# Mutations at the interface of an antibody Fv and a death domain-containing protein

The target was a death domain-containing protein from Muraenolepis orangiensis, possibly represented by just one of its domains. The site was mostly helical, with a short stretch of loop, and mixed glutamates and glutamines with hydrophobic side chains.

Target sequence: MPNKFNVRRGQDLSEIQLLQVAETLGQEWEQAAIYLKLSITDLDNIKAERQASVSMQKLKMLVLWKKQRPPGEATAQHLLSSLEDLKDLSCEARQILEEMMKE

Starting Fv: VH: QVQLVQSGAEVKKPGESVKVSCKASGYTFTVGYLHWVRQAPGQGLEWMGWISPRSGRTQYNEKFKGRVTITADKSTSTAYMELSSLRSEDTAVYYCARFFGDYTYWGQGTTVTVSS VL: DIQMTQSPSSLSASVGDRVTITCKASQNIGKFVAWYQQKPGKAPKLLISSASDLQSGVPSRFSGSGSGTDFTLTISSLQPEDFATYFCQQLLDLPWTFGQGTKVEIK

Computed backbone of the complex, before any changes:
């Protein structure tokens, strides 16, 4: 049971949570990388490493985003906020992040 | 509290089909995936597939392709797994499961017995 | 498919013993491994995620280690409630696959 006085703070997303988010992203995932402030070079390197697996490219993109942020600044709320202007973000991705935030 | 409540035990003959239900409560049914996993007697767990209840999109373990159909009814928060052309080796306990965040939630299991 | 090979398939131990169960993946799966405990007639219970992350409410006598292809679940001091079957699972790629299980029995 959540402790009311110990209000759930956003923890940084785990790699398992990032995998779950990555699974919900569609073709907009490259545009998402731009909104997440990854360089074009970063994106090119990810695609070159994982040519056979778009699913692993999406995961690697999110893991790289997390690695570039200070500890405590890679939460579900931070990810959703970074993508707030991406109008093509899948409804599934938005919903999974919102559900992760309710904790 | 997240709960997954499955339909009762089934006894079937080879060649028949079985449809197991899984009613979800305590979370937003359309968020995340619902998985089906089975366990034959004395054996390990075997992943069968998943469904996104929001979109109806599925993915199946190739071992079961052509025999397994997973569906979901958003209005009742219920997922279904149908396995056709049953064989004796399909005798198992069938679980629905939610894997979300760092948590897993399992139904109580449904025993399906296929006997000739 | 990624195969998960678990050993031993069974073991006998006494309360207080240190128990070690290993799981080997057929290819590099990083840390995308979970460990489950299962008691007869019950669904599996998640103990460890991401190879080593102990789940909330799981006693600290349970620990996990490993990365790549070789993974270990350790129970530092076996308790009566720990007699069960344990499974590893890889979560990197579909189909998700499980080890065949290790039954821990009372000696």
């Amino acid at each position: 049971m959540p402790n009311k006085f110990n209000v759930r703070r956003g923890q940084d997303l785990s790699e398992i949570q990032l995998l779950q988010v990555a699974e919900t992203l569609g073709q907009e995932w490259e545009q998402a990388a731009i909104y997440l402030k990854l360089s074009i070079t970063d994106l090119d390197n990810i695609k070159a490493e994982r040519q056979a697996s778009v699913s692993m490219q999406k995961l690697k993109m999110l893991v790289l985003w997390k690695k570039q942020r200070p500890p405590g600044e890679a939460t579900a709320q931070h990810l959703l906020s970074s993508l707030e202007d991406l109008k093509d973000l899948s409804c599934e991705a938005r919903q999974i992040l919102e559900e992760m935030m309710k904790e | 509290q997240v709960q997954l409540v499955q339909s009762g035990a089934e006894v079937k003959k080879p060649g028949e089909s079985v449809k197991v239900s899984c009613k979800a409560s305590g979370y937003t049914f359309t968020v995340g995936y619902l998985h089906w996993v089975r366990q034959a007697p004395g054996q390990g767990l075997e992943w069968m597939g998943w469904i996104s209840p929001r979109s109806g999109r599925t993915q199946y373990n190739e071992k079961f392709k052509g025999r397994v159909t997973i569906t979901a009814d958003k209005s009742t928060s219920t997922a279904y797994m149908e396995l056709s052309s049953l064989r004796s080796e399909d005798t198992a306990v069938y679980y629905c499961a939610r894997f979300f965040g760092d948590y897993t939630y399992w139904g109580q299991g449904t025993t399906v017995t296929v006997s000739s | 498919d990624i195969q998960m090979t678990q050993s031993p398939s069974s073991l006998s131990a006494s309360v207080g013993d240190r128990v070690t169960i290993t799981c080997k993946a057929s290819q590099n799966i990083g840390k995308f491994v979970a460990w489950y405990q299962q008691k007869p007639g019950k669904a599996p219970k998640l103990l460890i995620s991401s190879a080593s992350d102990l789940q909330s409410g799981v006693p600290s006598r349970f620990s996990g280690s490993g990365s790549g292809t070789d993974f270990t679940l350790t129970i530092s001091s076996l308790q009566p409630e720990d007699f069960a079957t344990y499974f590893c699972q890889q979560l990197l790629d579909l189909p998700w696959t499980f080890g065949q299980g290790t039954k821990v029995e009372i000696k």

All structures and effects on binding were computed rather than measured, and may be mistaken. Binder residues are marked VH or VL and numbered sequentially along each chain, not by an antibody scheme. Each design was made from and compared with the baseline, the best design up to that point.

## CDR-H2 and the VL loops

VH R54Q increased predicted affinity. The CDR-H2 arginine had only grazed target C91, E92 and Q95, whereas the glutamine packed against target C91 and Q95 and hydrogen-bonded to the latter. The shorter, neutral side chain probably fitted this helix more closely. Nearby, VH S52 gained packing and VH S55 a hydrogen bond with target E92, although CDR-H3 lost contacts with target S14 and M100. This design became the baseline.

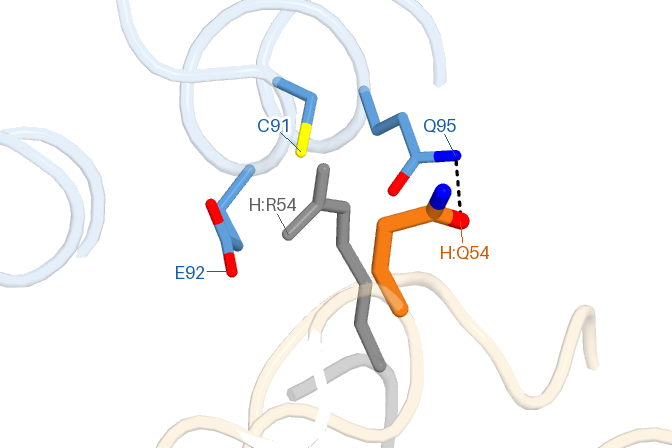
VH R54Q, with the old side chain in gray, the new one in orange and target C91, E92 and Q95 in blue. These views use one predicted model apiece and draw its polar contacts as dashes; the text counts only contacts that most of the models share.

VL G30N/D53Y scored far below the baseline and was discarded. Neither original residue had touched the target consistently. Afterward, VL N30 brushed target E15, VL Y53 still had no steady partner, and VL D93 lost its hydrogen bond to target S55. These small changes did not explain so large a drop.

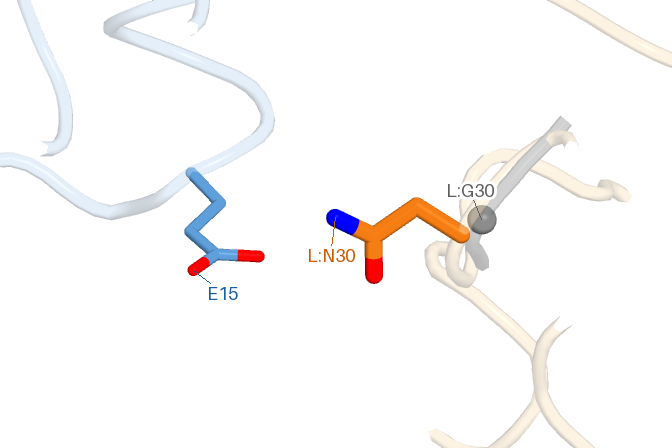
VL G30N beside target E15.

With VL D53Y/L94P, computed binding went down sharply, and the baseline was kept. Neither position had been in steady contact with the target, and the mutant could not be placed reliably, leaving its contacts unknown. Proline may have distorted CDR-L3. Alternatively, VL D53Y may have harmed both this design and the previous one, but it was never tested alone.

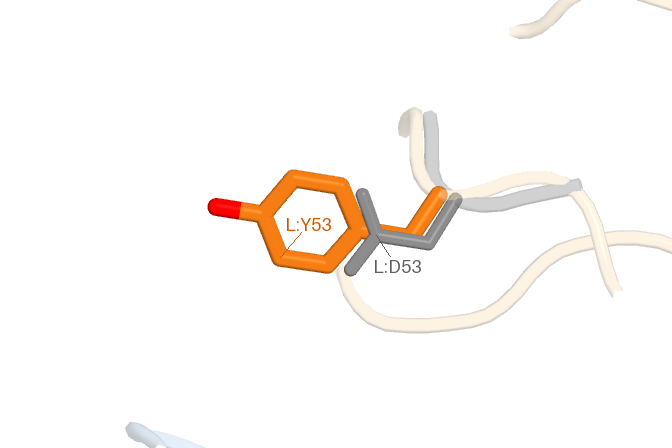
VL D53Y laid onto the baseline pose, with no target residue near enough to be drawn.

VH S52I was predicted to destabilize the complex greatly and was not retained. Serine had both packed against target E92 and hydrogen-bonded to it, while isoleucine kept only the packing. VH Q54 also lost its hold on target Q95, and new hydrogen bonds from VH Y33 to the target backbone did not compensate. A small hydroxyl side chain apparently suited the target carboxylate better than a branched hydrocarbon.

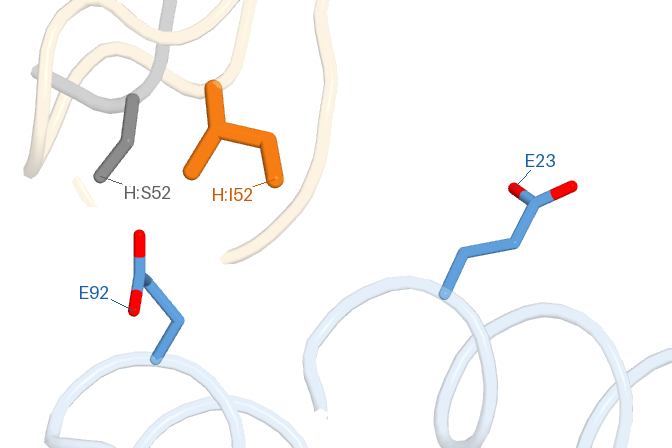
VH S52I with target E23 and E92.

Predicted affinity was lower for VL F32P/D93E, which was set aside. The CDR-L1 phenylalanine had covered target E15, I16, L19 and L59, of which proline reached only L19. VL D93 had hydrogen-bonded to target S53 and S55, but the longer glutamate bonded only to S53. Either the reduced cover of a largely hydrophobic patch or the missing hydrogen bond could have been responsible.

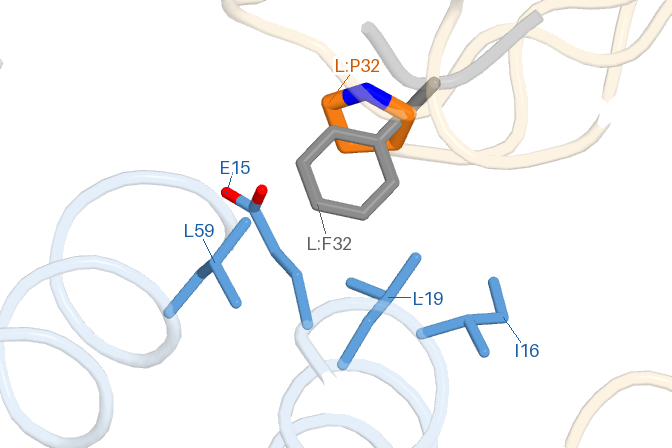
VL F32P with target E15, I16, L19 and L59.

## Around target Q20, E23 and T24

VH Y33F left predicted affinity essentially unchanged, and the baseline stood. Removing the hydroxyl from this CDR-H1 residue cost a hydrogen bond to the backbone of target E23, but the ring still lay against target E23 and T24. The ring therefore seemed to matter more than the hydroxyl.

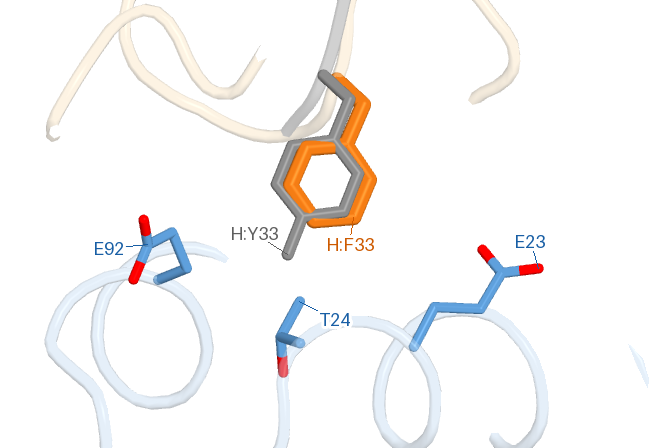
VH Y33F with target E23, T24 and E92.

VH Y33F/VL W96K produced a large increase in predicted affinity. VH F33 again preserved the packing against target E23 and T24. In CDR-L3, tryptophan had scarcely reached target E23, whereas lysine formed a salt bridge with it. Because VH Y33F alone had been neutral, the gain most likely came from placing a flexible, positively charged side chain beside this carboxylate. Elsewhere, VH T30 gained a hydrogen bond to target Q95, and VH Q54 and F100 gained packing against target E92 and M100, respectively, while VL D93 lost its bond to target S55. Both mutations entered the baseline.

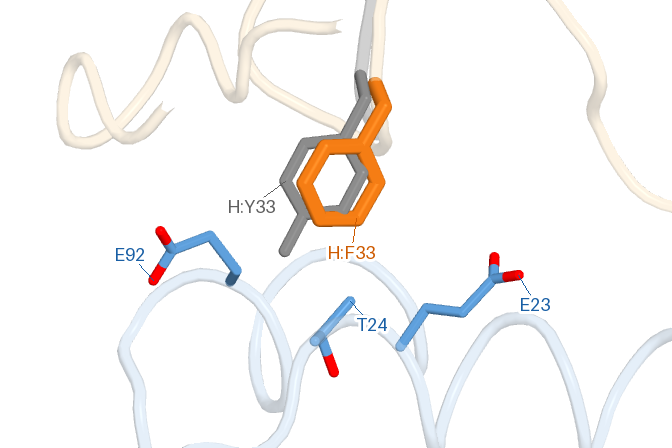
VH Y33F in the VH Y33F/VL W96K design, with target E23, T24 and E92.

VH F99V scored about level with the baseline and was not adopted. Phenylalanine and valine alike made only marginal contact with target Q20, which suggested that the interface did not depend on a large ring at this CDR-H3 position.

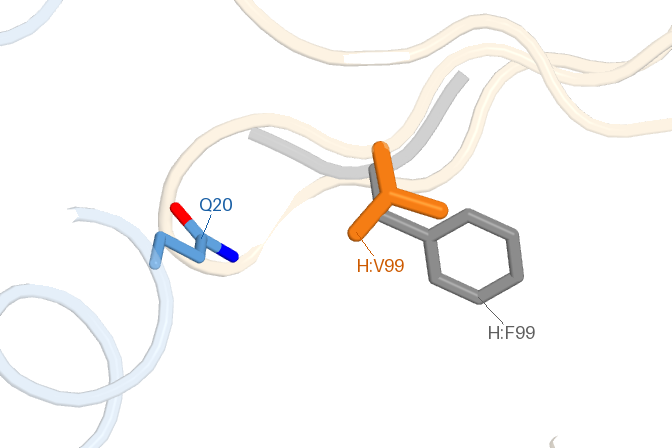
VH F99V beside target Q20.

## CDR-L3, CDR-H2 and CDR-H3

Computed binding went down with VL L92W, so leucine was kept. Both side chains rested on target M56, and the contacts offered no clear explanation. The bulkier indole found no additional partner and may have been harder to accommodate.

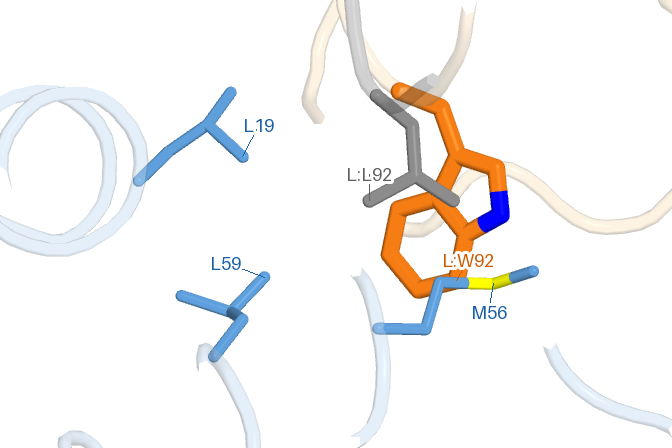
VL L92W with target L19, M56 and L59.

For VH S55F/VL K96L, predicted affinity was much lower, and neither mutation was kept. The VH mutation exchanged a hydrogen bond to target E92 for packing against target C91. The VL mutation removed the salt bridge to target E23, leaving a leucine with no steady contact. VH S52 and Q54 also stopped packing against target E92. Losing polar partners for both glutamates plausibly caused the drop, although the share of each mutation could not be separated.

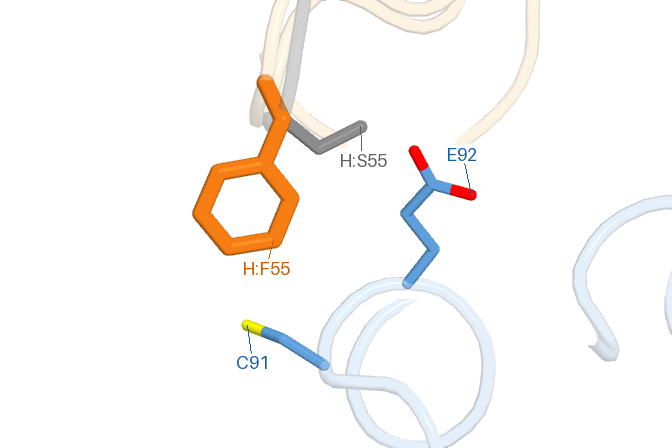
VH S55F with target C91 and E92.

VH F100W/VL L92G made no appreciable difference to computed binding and was not carried forward. Tryptophan retained the phenylalanine's packing against target I96, E99 and M100, and added packing and a hydrogen bond with target E103. Glycine gave up the leucine's packing against target M56 and only skimmed that surface. A gain in CDR-H3 may have offset a loss in CDR-L3, or both mutations may have mattered little.

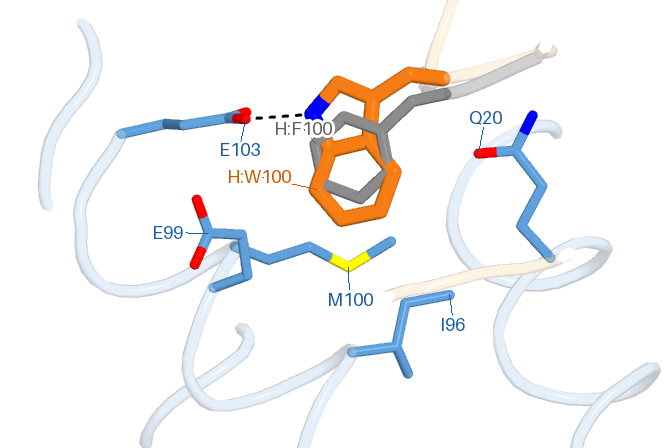
VH F100W with target Q20, I96, E99, M100 and E103.

Predicted affinity held roughly steady with VH R57W, leaving the baseline in place. The CDR-H2 arginine had formed a salt bridge with target E92 and a hydrogen bond to the backbone of target E23, whereas tryptophan merely brushed E23. The contacts did not explain this tolerance, though a salt bridge can contribute little when its charges are equally well satisfied by water.

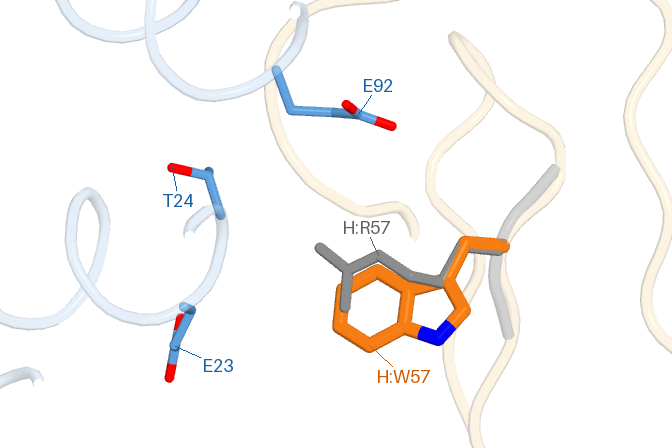
VH R57W with target E23, T24 and E92.

## CDR-L3, CDR-H1 and CDR-H2

VH T30D/VL L91F was predicted to destabilize the complex severely and was dropped. Aspartate lost the threonine's hydrogen bond to target Q95 and brought negative charge toward an acidic helix. VL L91 had lightly touched target I16, L19 and E23, while phenylalanine packed against L19. CDR-H3 gained contacts with target K4, F5 and N6 but lost packing against target M100. This suggested a shift in the pose, which either mutation could have caused.

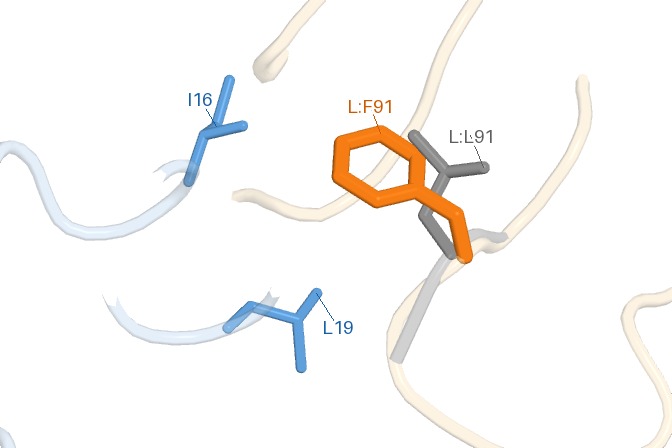
VL L91F with target I16 and L19.

VL K96Y decreased predicted affinity steeply, and lysine stayed in the baseline. Tyrosine hydrogen-bonded to target E23 and packed against it, but could not reproduce the salt bridge. VH W50 also lost its packing against that glutamate, and VH T30 and VL F32 lost contacts with target Q95 and I16, respectively. Together with the tryptophan and leucine designs, this pointed to positive charge as the useful property at VL position 96.

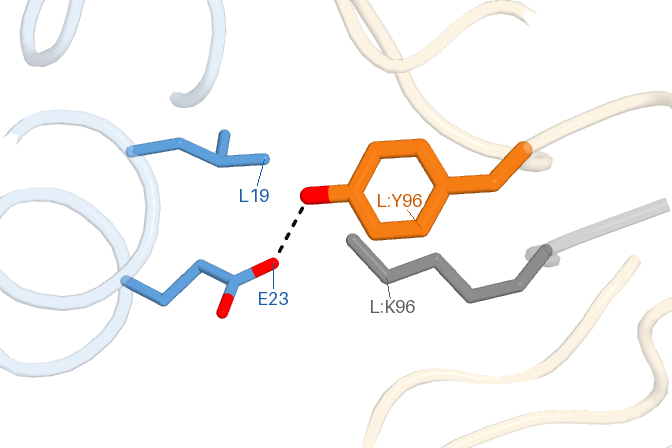
VL K96Y with target L19 and E23.

VL L91A/L92I scored below the baseline and was not taken further. Alanine, like the leucine before it, made only glancing contacts, and no longer reached target I16. Isoleucine kept the packing against target M56 and extended it to L59. VH T30 lost its bond to target Q95, and VH Q54 its packing against target E92. The local contacts did not account for the decrease, which may have reflected a change in how the Fv sat.

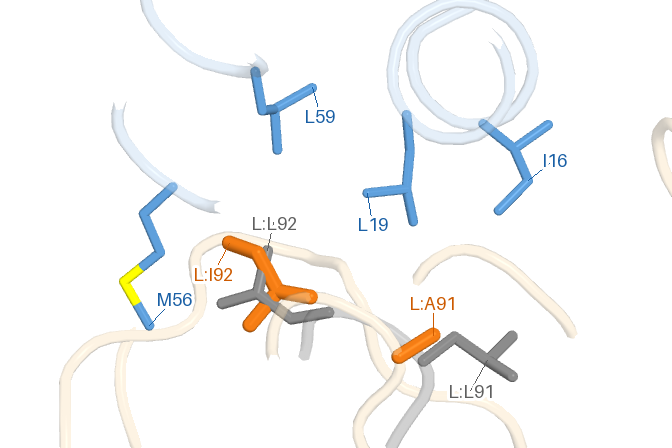
VL L91A/L92I with target I16, L19, M56 and L59.

With VH W50Y/S55N, computed binding went down, and the baseline was retained. Tryptophan had packed against target E23, which the smaller tyrosine hardly reached. Asparagine preserved the serine's hydrogen bond to target E92, while VH Q54 and F100 lost packing against target Q95 and M100, respectively. Looser packing was a plausible cause, but neither mutation was tested separately.

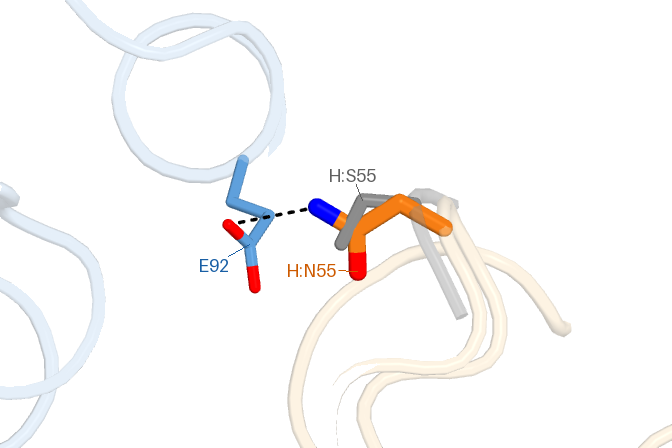
VH S55N beside target E92.

Predicted affinity was far lower for VH T30N/F33L, which was discarded. Asparagine remained near target Q95 without the threonine's hydrogen bond. Leucine only grazed target E23, where the ring had covered both E23 and T24. Packing was also lost between VH W50 and target E23, VH Q54 and target E92, and VL F32 and target I16. Together, these CDR-H1 mutations appeared to loosen the interface well beyond their own positions.

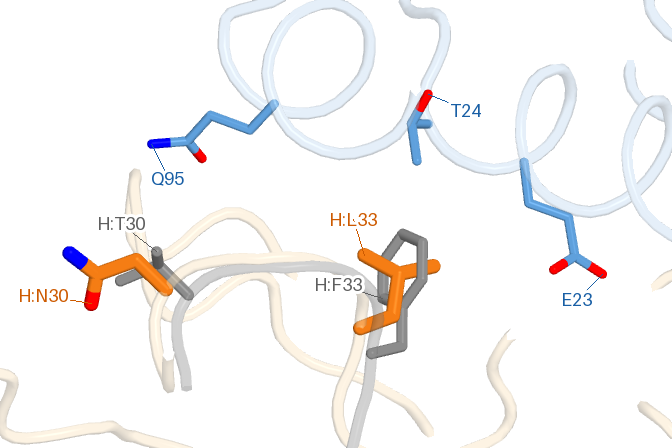
VH T30N/F33L with target E23, T24 and Q95.

## The interface as a whole

The best design carried VH Y33F/R54Q and VL W96K, and its predicted affinity was far higher than that of the starting Fv.

Final Fv: VH: QVQLVQSGAEVKKPGESVKVSCKASGYTFTVGFLHWVRQAPGQGLEWMGWISPQSGRTQYNEKFKGRVTITADKSTSTAYMELSSLRSEDTAVYYCARFFGDYTYWGQGTTVTVSS VL: DIQMTQSPSSLSASVGDRVTITCKASQNIGKFVAWYQQKPGKAPKLLISSASDLQSGVPSRFSGSGSGTDFTLTISSLQPEDFATYFCQQLLDLPKTFGQGTKVEIK

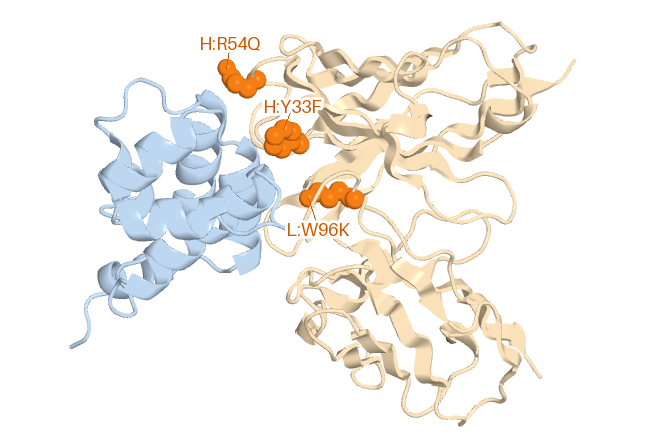
The final complex, with the target in pale blue, the Fv in pale orange and the side chains that differ from the start as orange spheres.

The predictions favored a binder that gave target E23 a positively charged partner, lysine at VL 96, with aromatic packing from VH W50 and from phenylalanine or tyrosine at VH 33. Along target C91, E92 and Q95, they favored neutral hydrogen-bonding side chains, most clearly serine at VH 52 and glutamine at VH 54. Hydrophobic contacts completed the interface: VL F32 against target I16, L19 and L59, a moderately sized VL L92 against target M56, and an aromatic residue at VH 100 against target I96 and M100. The evidence for VH T30, W50 and S55, for VL F32 and for needing a ring at VH 33 came from paired mutations and was less certain. VH R57 and F99 each tolerated the replacement tried.

The predictions argued against an uncharged residue at VL 96, a branched hydrophobic one at VH 52 and tryptophan at VL 92, and more tentatively against tyrosine at VL 53 or smaller side chains at the aromatic contacts. Overall, they favored matching the target's carboxylates and amides with well-placed charge and compact polar groups over adding hydrophobic bulk.